# Mutational analysis of a nanobody designed against an isochorismatase family protein

Target, an isochorismatase family protein from Enterobacteriaceae: MANKVNWSITPSRSLLLVHDMQNFFLNPLPELLRNTLLTNCAQLLAWARGQSIPVVYTGQKGSMNAKERGLLYDFWGVGMDADPVHTAITPLLSPQPGEPVLKKWRYSAFFSSELANIFSDQQRDQIIICGVYAQIGILTTALDAYSRDIEVFLVRDAIADFSQAAHQRM

Starting nanobody (VHH): QVQLQESGGGLVQAGGSLRLSCAASGSITSLGMVTWYRQAPGKQREWVATMLQGGSTLYASSVEGRFTLSRDNAKNTVYLQMNSLKPEDTAVYYCNLYRGQREYWGQGTQVTVSS

Backbone model:
Amino acid sequence: MANKVNWSITPSRSLLLVHDMQNFFLNPLPELLRNTLLTNCAQLLAWARGQSIPVVYTGQKGSMNAKERGLLYDFWGVGMDADPVHTAITPLLSPQPGEPVLKKWRYSAFFSSELANIFSDQQRDQIIICGVYAQIGILTTALDAYSRDIEVFLVRDAIADFSQAAHQRM
Amino acid sequence: QVQLQESGGGLVQAGGSLRLSCAASGSITSLGMVTWYRQAPGKQREWVATMLQGGSTLYASSVEGRFTLSRDNAKNTVYLQMNSLKPEDTAVYYCNLYRGQREYWGQGTQVTVSS
């Protein structure tokens, strides 16, 4: 798809969302793909911090029951357990003080979270998204942001998809 | 050791174009993240554009649509094509390489845009 909007970021309007970079989601990726993803995300994170762009993380709760997971169960099965090794955000991208980690319940990072309030409180209206997985959590979050008049910037080299994780076993 | 050298700066009339180069040398087989900054006398350094190792590019709104990043991996060089230049673009342009969690800076190249 051709992007008709040039990448045009105003750091004072921007927020970086580091989406679901938990070990559970990263471990199934082929090693080369995982390392490339981590390198690009770490570079983007370093850049954002250098621009004083607020950084917000999301992470899914481990050991969701069927009601808590809803339709995610149909696409992904039982999901992540509560073991801290699996739920932890990868150390290379560790949150710093002042960088909140929001609990994520559904595909959109806005669902039942403080994300919208953070944008409003900090008067930001551009979201830069990296992390996993493009389909469907990142895509849904991007559409939700657009519906809220937040300009969306997807950093393709810093995003991986579930289908890439599934190919690891082949 | 990695060293960076900017080049391509100079004097140009408003509306003109320049292409800046940031060449990395030393023991380097690939570029990391390359960022251009600029600094006018008496002002704070301003972010201009960034290319991630994977090739994604980010641009400041002040240069959107006028500046374009590209790279030549064989030469370990990133280019900043600067079109439709304005007097406000006058500054020393610096490239920054972020690789292996280390930063490297060039010495800068002067761009002067006359009205």
């Amino acid at each position: 798809m051709a992007n008709k909007v040039n990448w045009s970021i105003t750091p004072s309007r921007s927020l970086l969302l580091v989406h679901d970079m938990q070990n559970f989601f990263l471990n199934p990726l082929p090693e080369l793909l995982r390392n490339t993803l981590l390198t690009n995300c770490a570079q983007l994170l370093a850049w954002a911090r250098g621009q004083s762009i607020p950084v917000v993380y999301t992470g899914q709760k481990g050991s969701m029951n069927a009601k808590e997971r809803g339709l995610l169960y149909d696409f992904w099965g039982v999901g992540m357990d509560a073991d801290p090794v699996h739920t932890a955000i990868t150390p290379l991208l560790s949150p710093q003080p002042g960088e909140p980690v929001l609990k994520k319940w559904r595909y959109s990072a806005f669902f039942s979270s403080e994300l919208a309030n953070i944008f409003s409180d900090q008067q930001r209206d551009q979201i830069i998204i990296c992390g996993v997985y493009a389909q469907i959590g990142i895509l849904t979050t991007a559409l939700d942001a657009y519906s809220r008049d937040i300009e969306v910037f997807l950093v393709r080299d810093a995003i991986a998809d579930f289908s890439q994780a599934a190919h690891q076993r082949m | 050791q990695v060293q960076l050298q900017e080049s391509g700066g100079g004097l140009v009339q408003a509306g003109g174009s320049l292409r800046l180069s940031c060449a990395a040398s030393g023991s380097i087989t690939s570029l990391g993240m390359v960022t251009w900054y600029r600094q006018a006398p008496g002002k704070q350094r301003e972010w201009v554009a960034t290319m991630l190792q994977g090739g994604s590019t980010l641009y400041a709104s002040s240069v959107e649509g006028r500046f374009t990043l590209s790279r030549d991996n064989a030469k370990n060089t990133v280019y900043l094509q600067m079109n439709s230049l304005k007097p406000e673009d006058t500054a020393v342009y610096y490239c920054n390489l972020y690789r292996g969690q280390r930063e490297y800076w060039g010495q800068g190249t002067q761009v002067t845009v006359s009205s």

The site comprised a target helix bearing Asn40, Gln43, Leu44, Trp47 and Gln51, flanked by residues 7–11 and 155–157. The nanobody met it through CDR2 and nearby framework, with additional contacts from CDR1 and CDR3.

All structures and outcomes came from computational prediction, and none was confirmed by experiment. Each mutant was made from, and compared with, the best design so far, called the baseline. Mutations always refer to the nanobody, and numbering is sequential along each chain rather than by an antibody scheme.

## 1. Leu58→Tyr

Leu58, in CDR2, rested against the target's Ile9 and Trp47. The tyrosine mutant ranked far lower and yielded no reliable binding pose. A hydroxyl-tipped ring may have suited this nonpolar patch poorly.

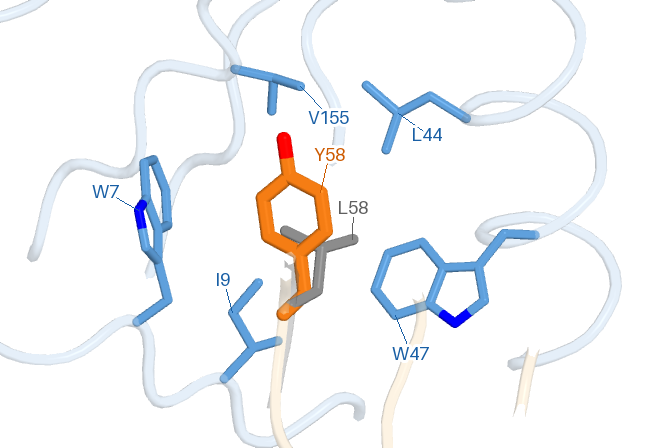
Leu58→Tyr overlaid on the earlier pose near target Ile9, Leu44 and Trp47, with the old side chain gray, the new one orange and target residues blue. The close-ups each come from a single predicted structure, whose polar contacts are dashed; a bond that most other predictions lack is treated as absent in the text.

## 2. Leu52→Ile

Leu52, also in CDR2, only grazed the target's Asn40, Gln43, Leu44 and Val155. Isoleucine was predicted to be helpful and entered the baseline. It settled against target Asn40, suggesting that branching nearer the backbone gave a closer fit with the same nonpolar chemistry.

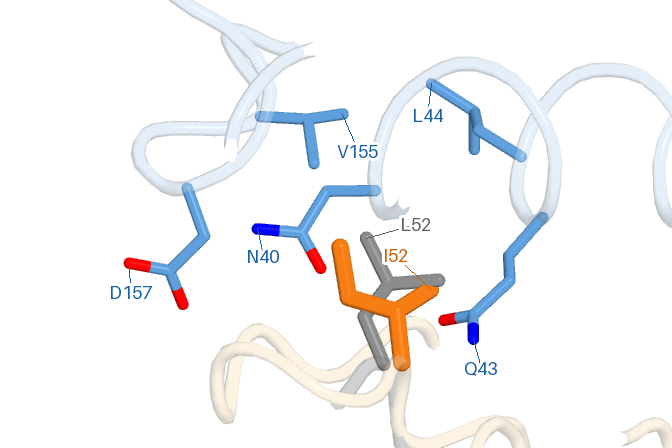
Leu52→Ile with target Asn40, Gln43, Leu44 and Val155.

## 3. Gln53→His

Gln53 of CDR2 hydrogen-bonded to target Gln43 through both its backbone and its side chain. The predicted effect of histidine was strongly negative. Only the backbone bond survived, probably because the shorter, stiffer side chain could not reproduce the reach of glutamine's amide.

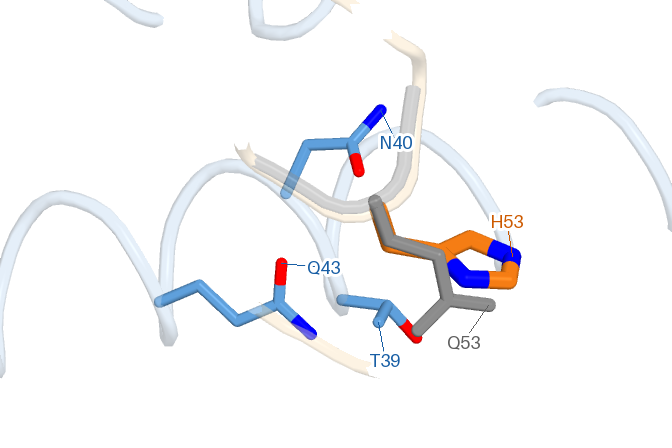
Gln53→His with target Thr39, Asn40 and Gln43.

## 4. Gln53→Ala

The same glutamine, with its bonds to target Gln43, was trimmed to a methyl group. This mutant ranked far worse. Again the backbone bond remained alone. That both a ring and a small residue lost the side-chain bond and fared badly pointed to the amide as the useful feature.

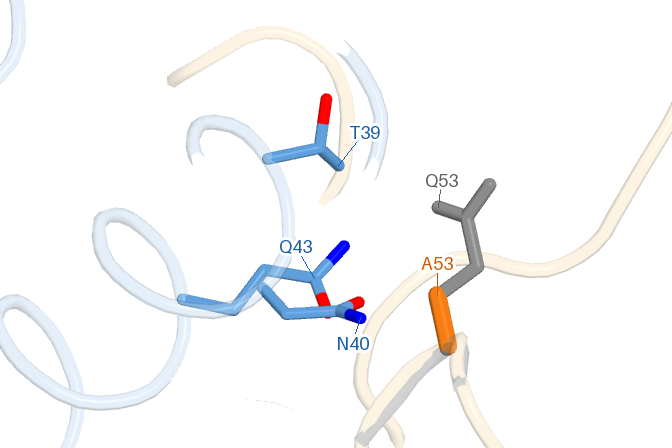
Gln53→Ala with target Thr39, Asn40 and Gln43.

## 5. Ile52→Asn

Ile52, which lay against target Asn40, was exchanged for a polar residue of similar size. The mutation was predicted to be very harmful, and the complex could not be modelled with confidence. Despite its polar neighbors, the position seemed to need a well-fitted hydrocarbon more than a hydrogen-bonding group.

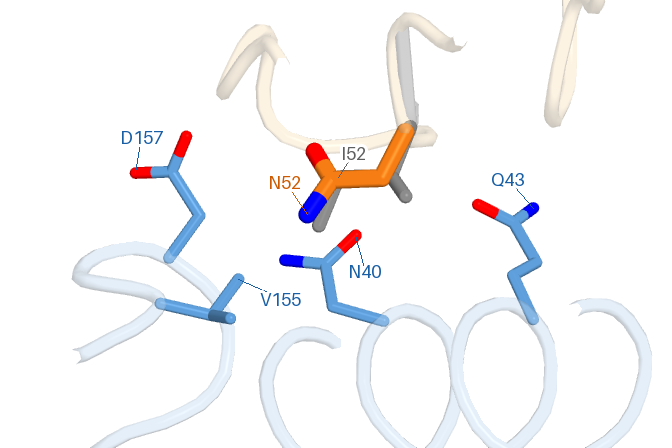
Ile52→Asn overlaid on the earlier pose near target Asn40, Gln43, Val155 and Asp157.

## 6. Gly32→Tyr

Gly32, in CDR1, made only glancing contact with target Gln43. With tyrosine there, the design ranked much lower and had no dependable pose. The ring may have crowded the interface, or the loop may have needed glycine's backbone freedom.

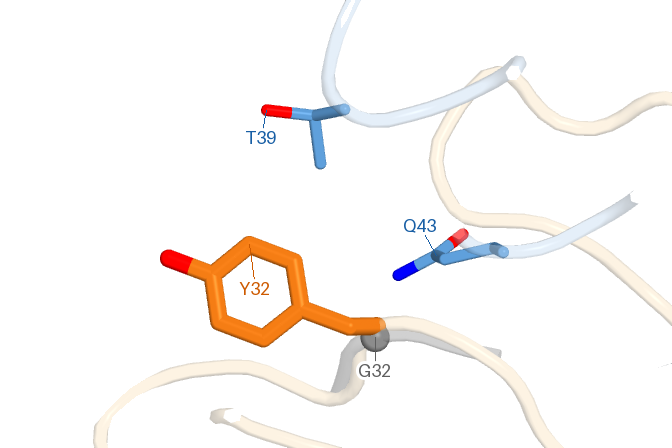
Gly32→Tyr with target Thr39 and Gln43.

## 7. Met33→Gln/Ile52→Asn

Met33 of CDR1 leaned on the target's Gln43 and Trp47, and Ile52 on its Asn40. Making both polar had a large negative predicted effect, leaving the binding mode uncertain. Asn52 alone had done the same, so the role of Gln33 could not be judged.

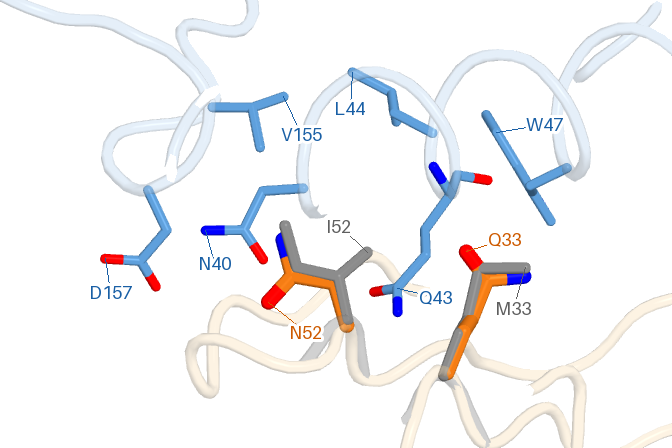
Met33→Gln/Ile52→Asn overlaid on the earlier pose near target Asn40, Gln43, Leu44 and Trp47.

## 8. Gln101→Phe

Gln101, in CDR3, brushed target Leu92 at the edge of the site. The phenylalanine mutant ranked far worse, with no convincing pose. Although an aromatic ring can pack well against leucine, no such benefit appeared, and the faint original contact did not explain the drop.

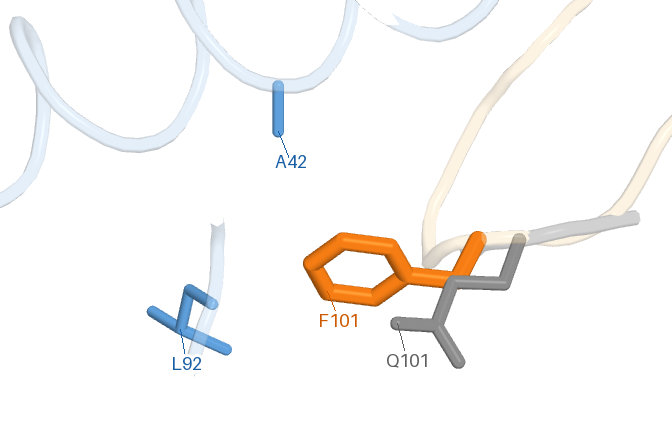
Gln101→Phe with target Ala42 and Leu92.

## 9. Thr50→Val/Gly100→Asn

Thr50 of CDR2 both packed against and hydrogen-bonded to target Trp47, whereas Gly100 of CDR3 had no persistent target contact. The double mutant ranked higher, and both mutations were carried forward.

Val50 kept the packing without the hydrogen bond, and Asn100 still made no lasting contact. A methyl in place of the hydroxyl may have suited the largely nonpolar indole, but an effect of Asn100 on loop shape was also possible. Neither mutation was tested alone.

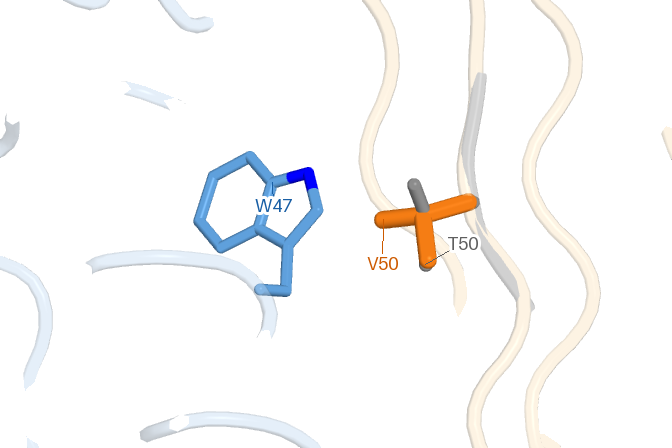
Thr50→Val with target Trp47.

## 10. Ile52→Leu

Ile52, still against target Asn40, was returned to the starting leucine. The reversion was predicted to be very harmful. Leu52 packed on target Gln43 instead, and the nanobody's framework residue Glu64 lost contact with target Asn6. Because the two side chains are isomers, shape was the likely cause.

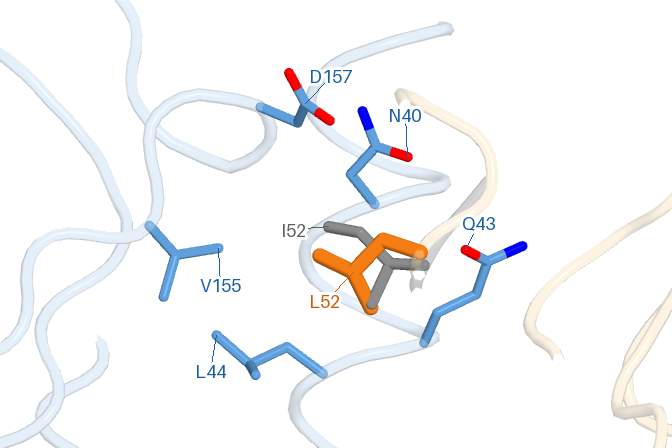
Ile52→Leu with target Asn40, Gln43, Leu44 and Val155.

## 11. Leu58→Trp

Leu58, on the target's Ile9 and Trp47, was enlarged to tryptophan. The mutation was predicted to be harmless but of no clear benefit, and the baseline kept leucine.

Trp58 retained those partners and also reached target Met1 and Leu44. Nanobody Ile52 gained contact with target Gln43, and Glu64 a hydrogen bond to target Ser8. However, the nanobody's own Trp47 and Tyr59 lost their packing and backbone bond, respectively, with target Ile9, and its Ser56 lost the bond to the backbone of target Asp157. Gains and losses apparently cancelled. Since this larger ring was tolerated, size alone could not explain the tyrosine result.

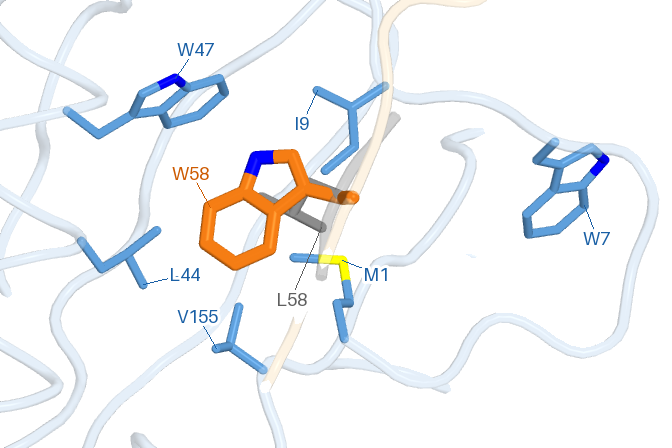
Leu58→Trp with target Met1, Ile9, Leu44 and Trp47.

## 12. Tyr59→Ser

Tyr59 of CDR2 formed a backbone-to-backbone hydrogen bond with target Ile9. The predicted effect of serine was positive, and this mutant became the baseline. The bond persisted, needing no aromatic ring, while nanobody Glu64 drew away from target Asn6 and Ser8. The contacts did not account for the gain, though a smaller side chain may have let the backbones pair more easily.

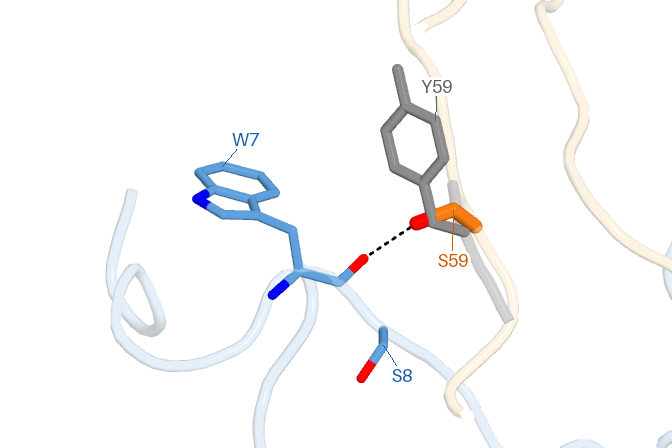
Tyr59→Ser with target Trp7 and Ser8.

## 13. Thr35→Ser/Ser56→Leu

Thr35 of CDR1 lightly touched target Trp47. Ser56 of CDR2 nestled against target Asp157, hydrogen-bonding to its side chain and backbone. The double mutant ranked much lower and could not be placed reliably on the target. Replacing a hydroxyl with a bulky hydrocarbon beside a carboxylate was a plausible cause, but the two mutations were not separated.

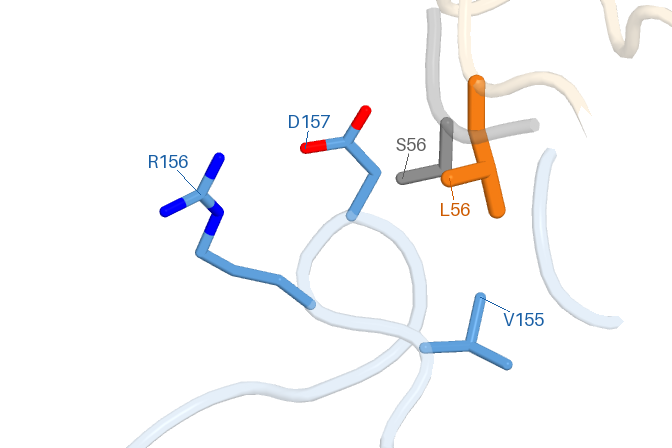
Ser56→Leu with target Val155, Arg156 and Asp157.

## 14. Thr29→Ser/Ile52→Leu

Thr29 of CDR1 had no regular contact with the target, while Ile52 rested on target Asn40. Together the mutations had a strongly negative predicted effect. Ser29 remained clear of the target, and Leu52 merely skimmed target Asn40, Gln43, Leu44 and Val155. Given its earlier result alone, the leucine was the likelier cause.

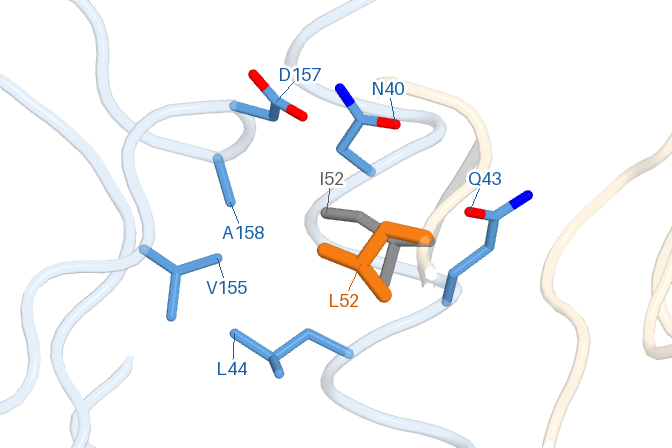
Ile52→Leu with target Asn40, Gln43, Leu44, Val155 and Asp157.

## 15. Leu58→Trp

Leu58, against target Ile9 and Trp47, was again replaced by tryptophan, now beside Ser59. This time the mutant ranked worse.

Trp58 covered target Ile9, Leu44, Trp47 and Val155, and nanobody Ile52 and Glu64 gained packing on target Gln43 and Ser8, respectively. Yet nanobody Ser59 and Ser61 lost their backbone bonds to target Ile9, and Ser61 its bond to target Thr10. In both backgrounds the indole seemed to add packing at the expense of backbone pairing, and here the cost appeared greater.

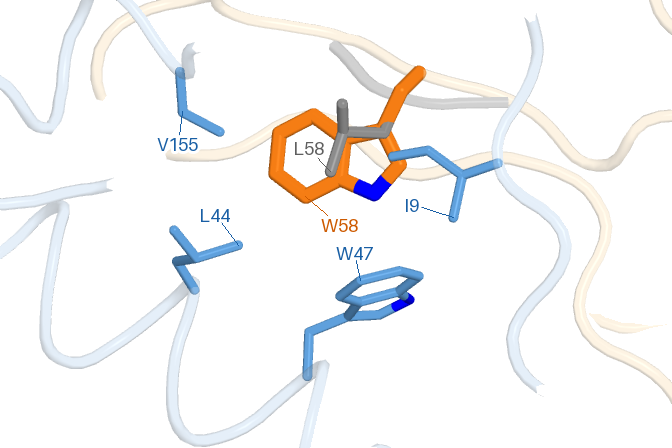
Leu58→Trp with target Ile9, Leu44, Trp47 and Val155.

## 16. Ile52→Leu

The reversion of Ile52, the partner of target Asn40, was repeated alone in the Ser59 baseline. It ranked far lower. Leu52 again shifted to target Gln43, and new packing and a hydrogen bond between nanobody Glu64 and target Ser8 did not compensate. The preference for isoleucine thus held in every background examined.

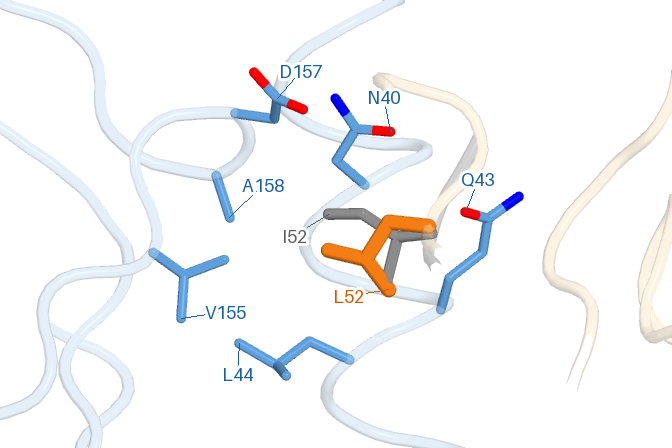
Ile52→Leu with target Asn40, Gln43, Leu44, Val155 and Asp157.

## Final design and requirements of the site

The best design was mutant 12, carrying Thr50→Val/Leu52→Ile/Tyr59→Ser/Gly100→Asn. It ranked far higher than the starting nanobody, and its interface was predicted with confidence.

Final sequence: QVQLQESGGGLVQAGGSLRLSCAASGSITSLGMVTWYRQAPGKQREWVAVMIQGGSTLSASSVEGRFTLSRDNAKNTVYLQMNSLKPEDTAVYYCNLYRNQREYWGQGTQVTVSS

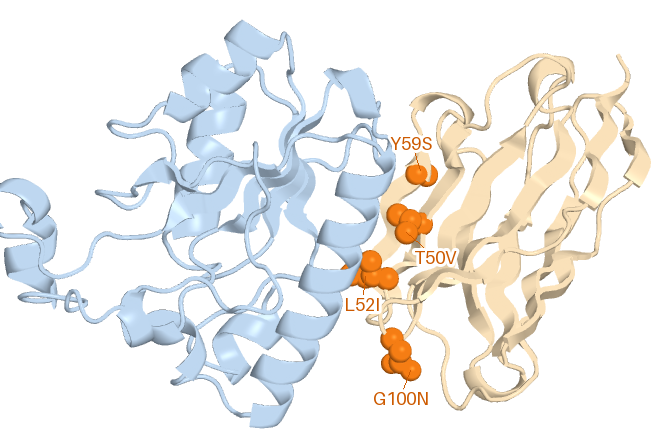
The final complex, with the target pale blue, the nanobody pale orange and the side chains that differ from the start as orange spheres.

The predictions favored a nonpolar cover for target Trp47, supplied by the nanobody's Met33, Trp47, Val50 and Leu58, with its Trp47 and Leu58 also covering target Ile9. Along the target helix, the clearest preferences were for β-branched Ile52 against Asn40 and the Gln53 amide bonded to Gln43. Nanobody Tyr98 added packing on target Gln43 and Ala46, and Tyr37 a hydrogen bond to target Gln51, though neither was varied.

Polar contacts held the flanks. The nanobody's small Ser59 and Ser61 paired with the backbone of target Ile9, and its Ser56 hydroxyl engaged target Asp157, although the need for Ser56, like the benefit of Val50, was inferred only from a double mutant.

The predictions disfavored leucine or asparagine at nanobody position 52, histidine or alanine at 53, tyrosine at 32 or 58, and phenylalanine at 101. Tryptophan at 58 was neutral at best. Overall, they favored closely fitted side chains that preserved the hydrogen bonds over larger ones that reached more of the surface.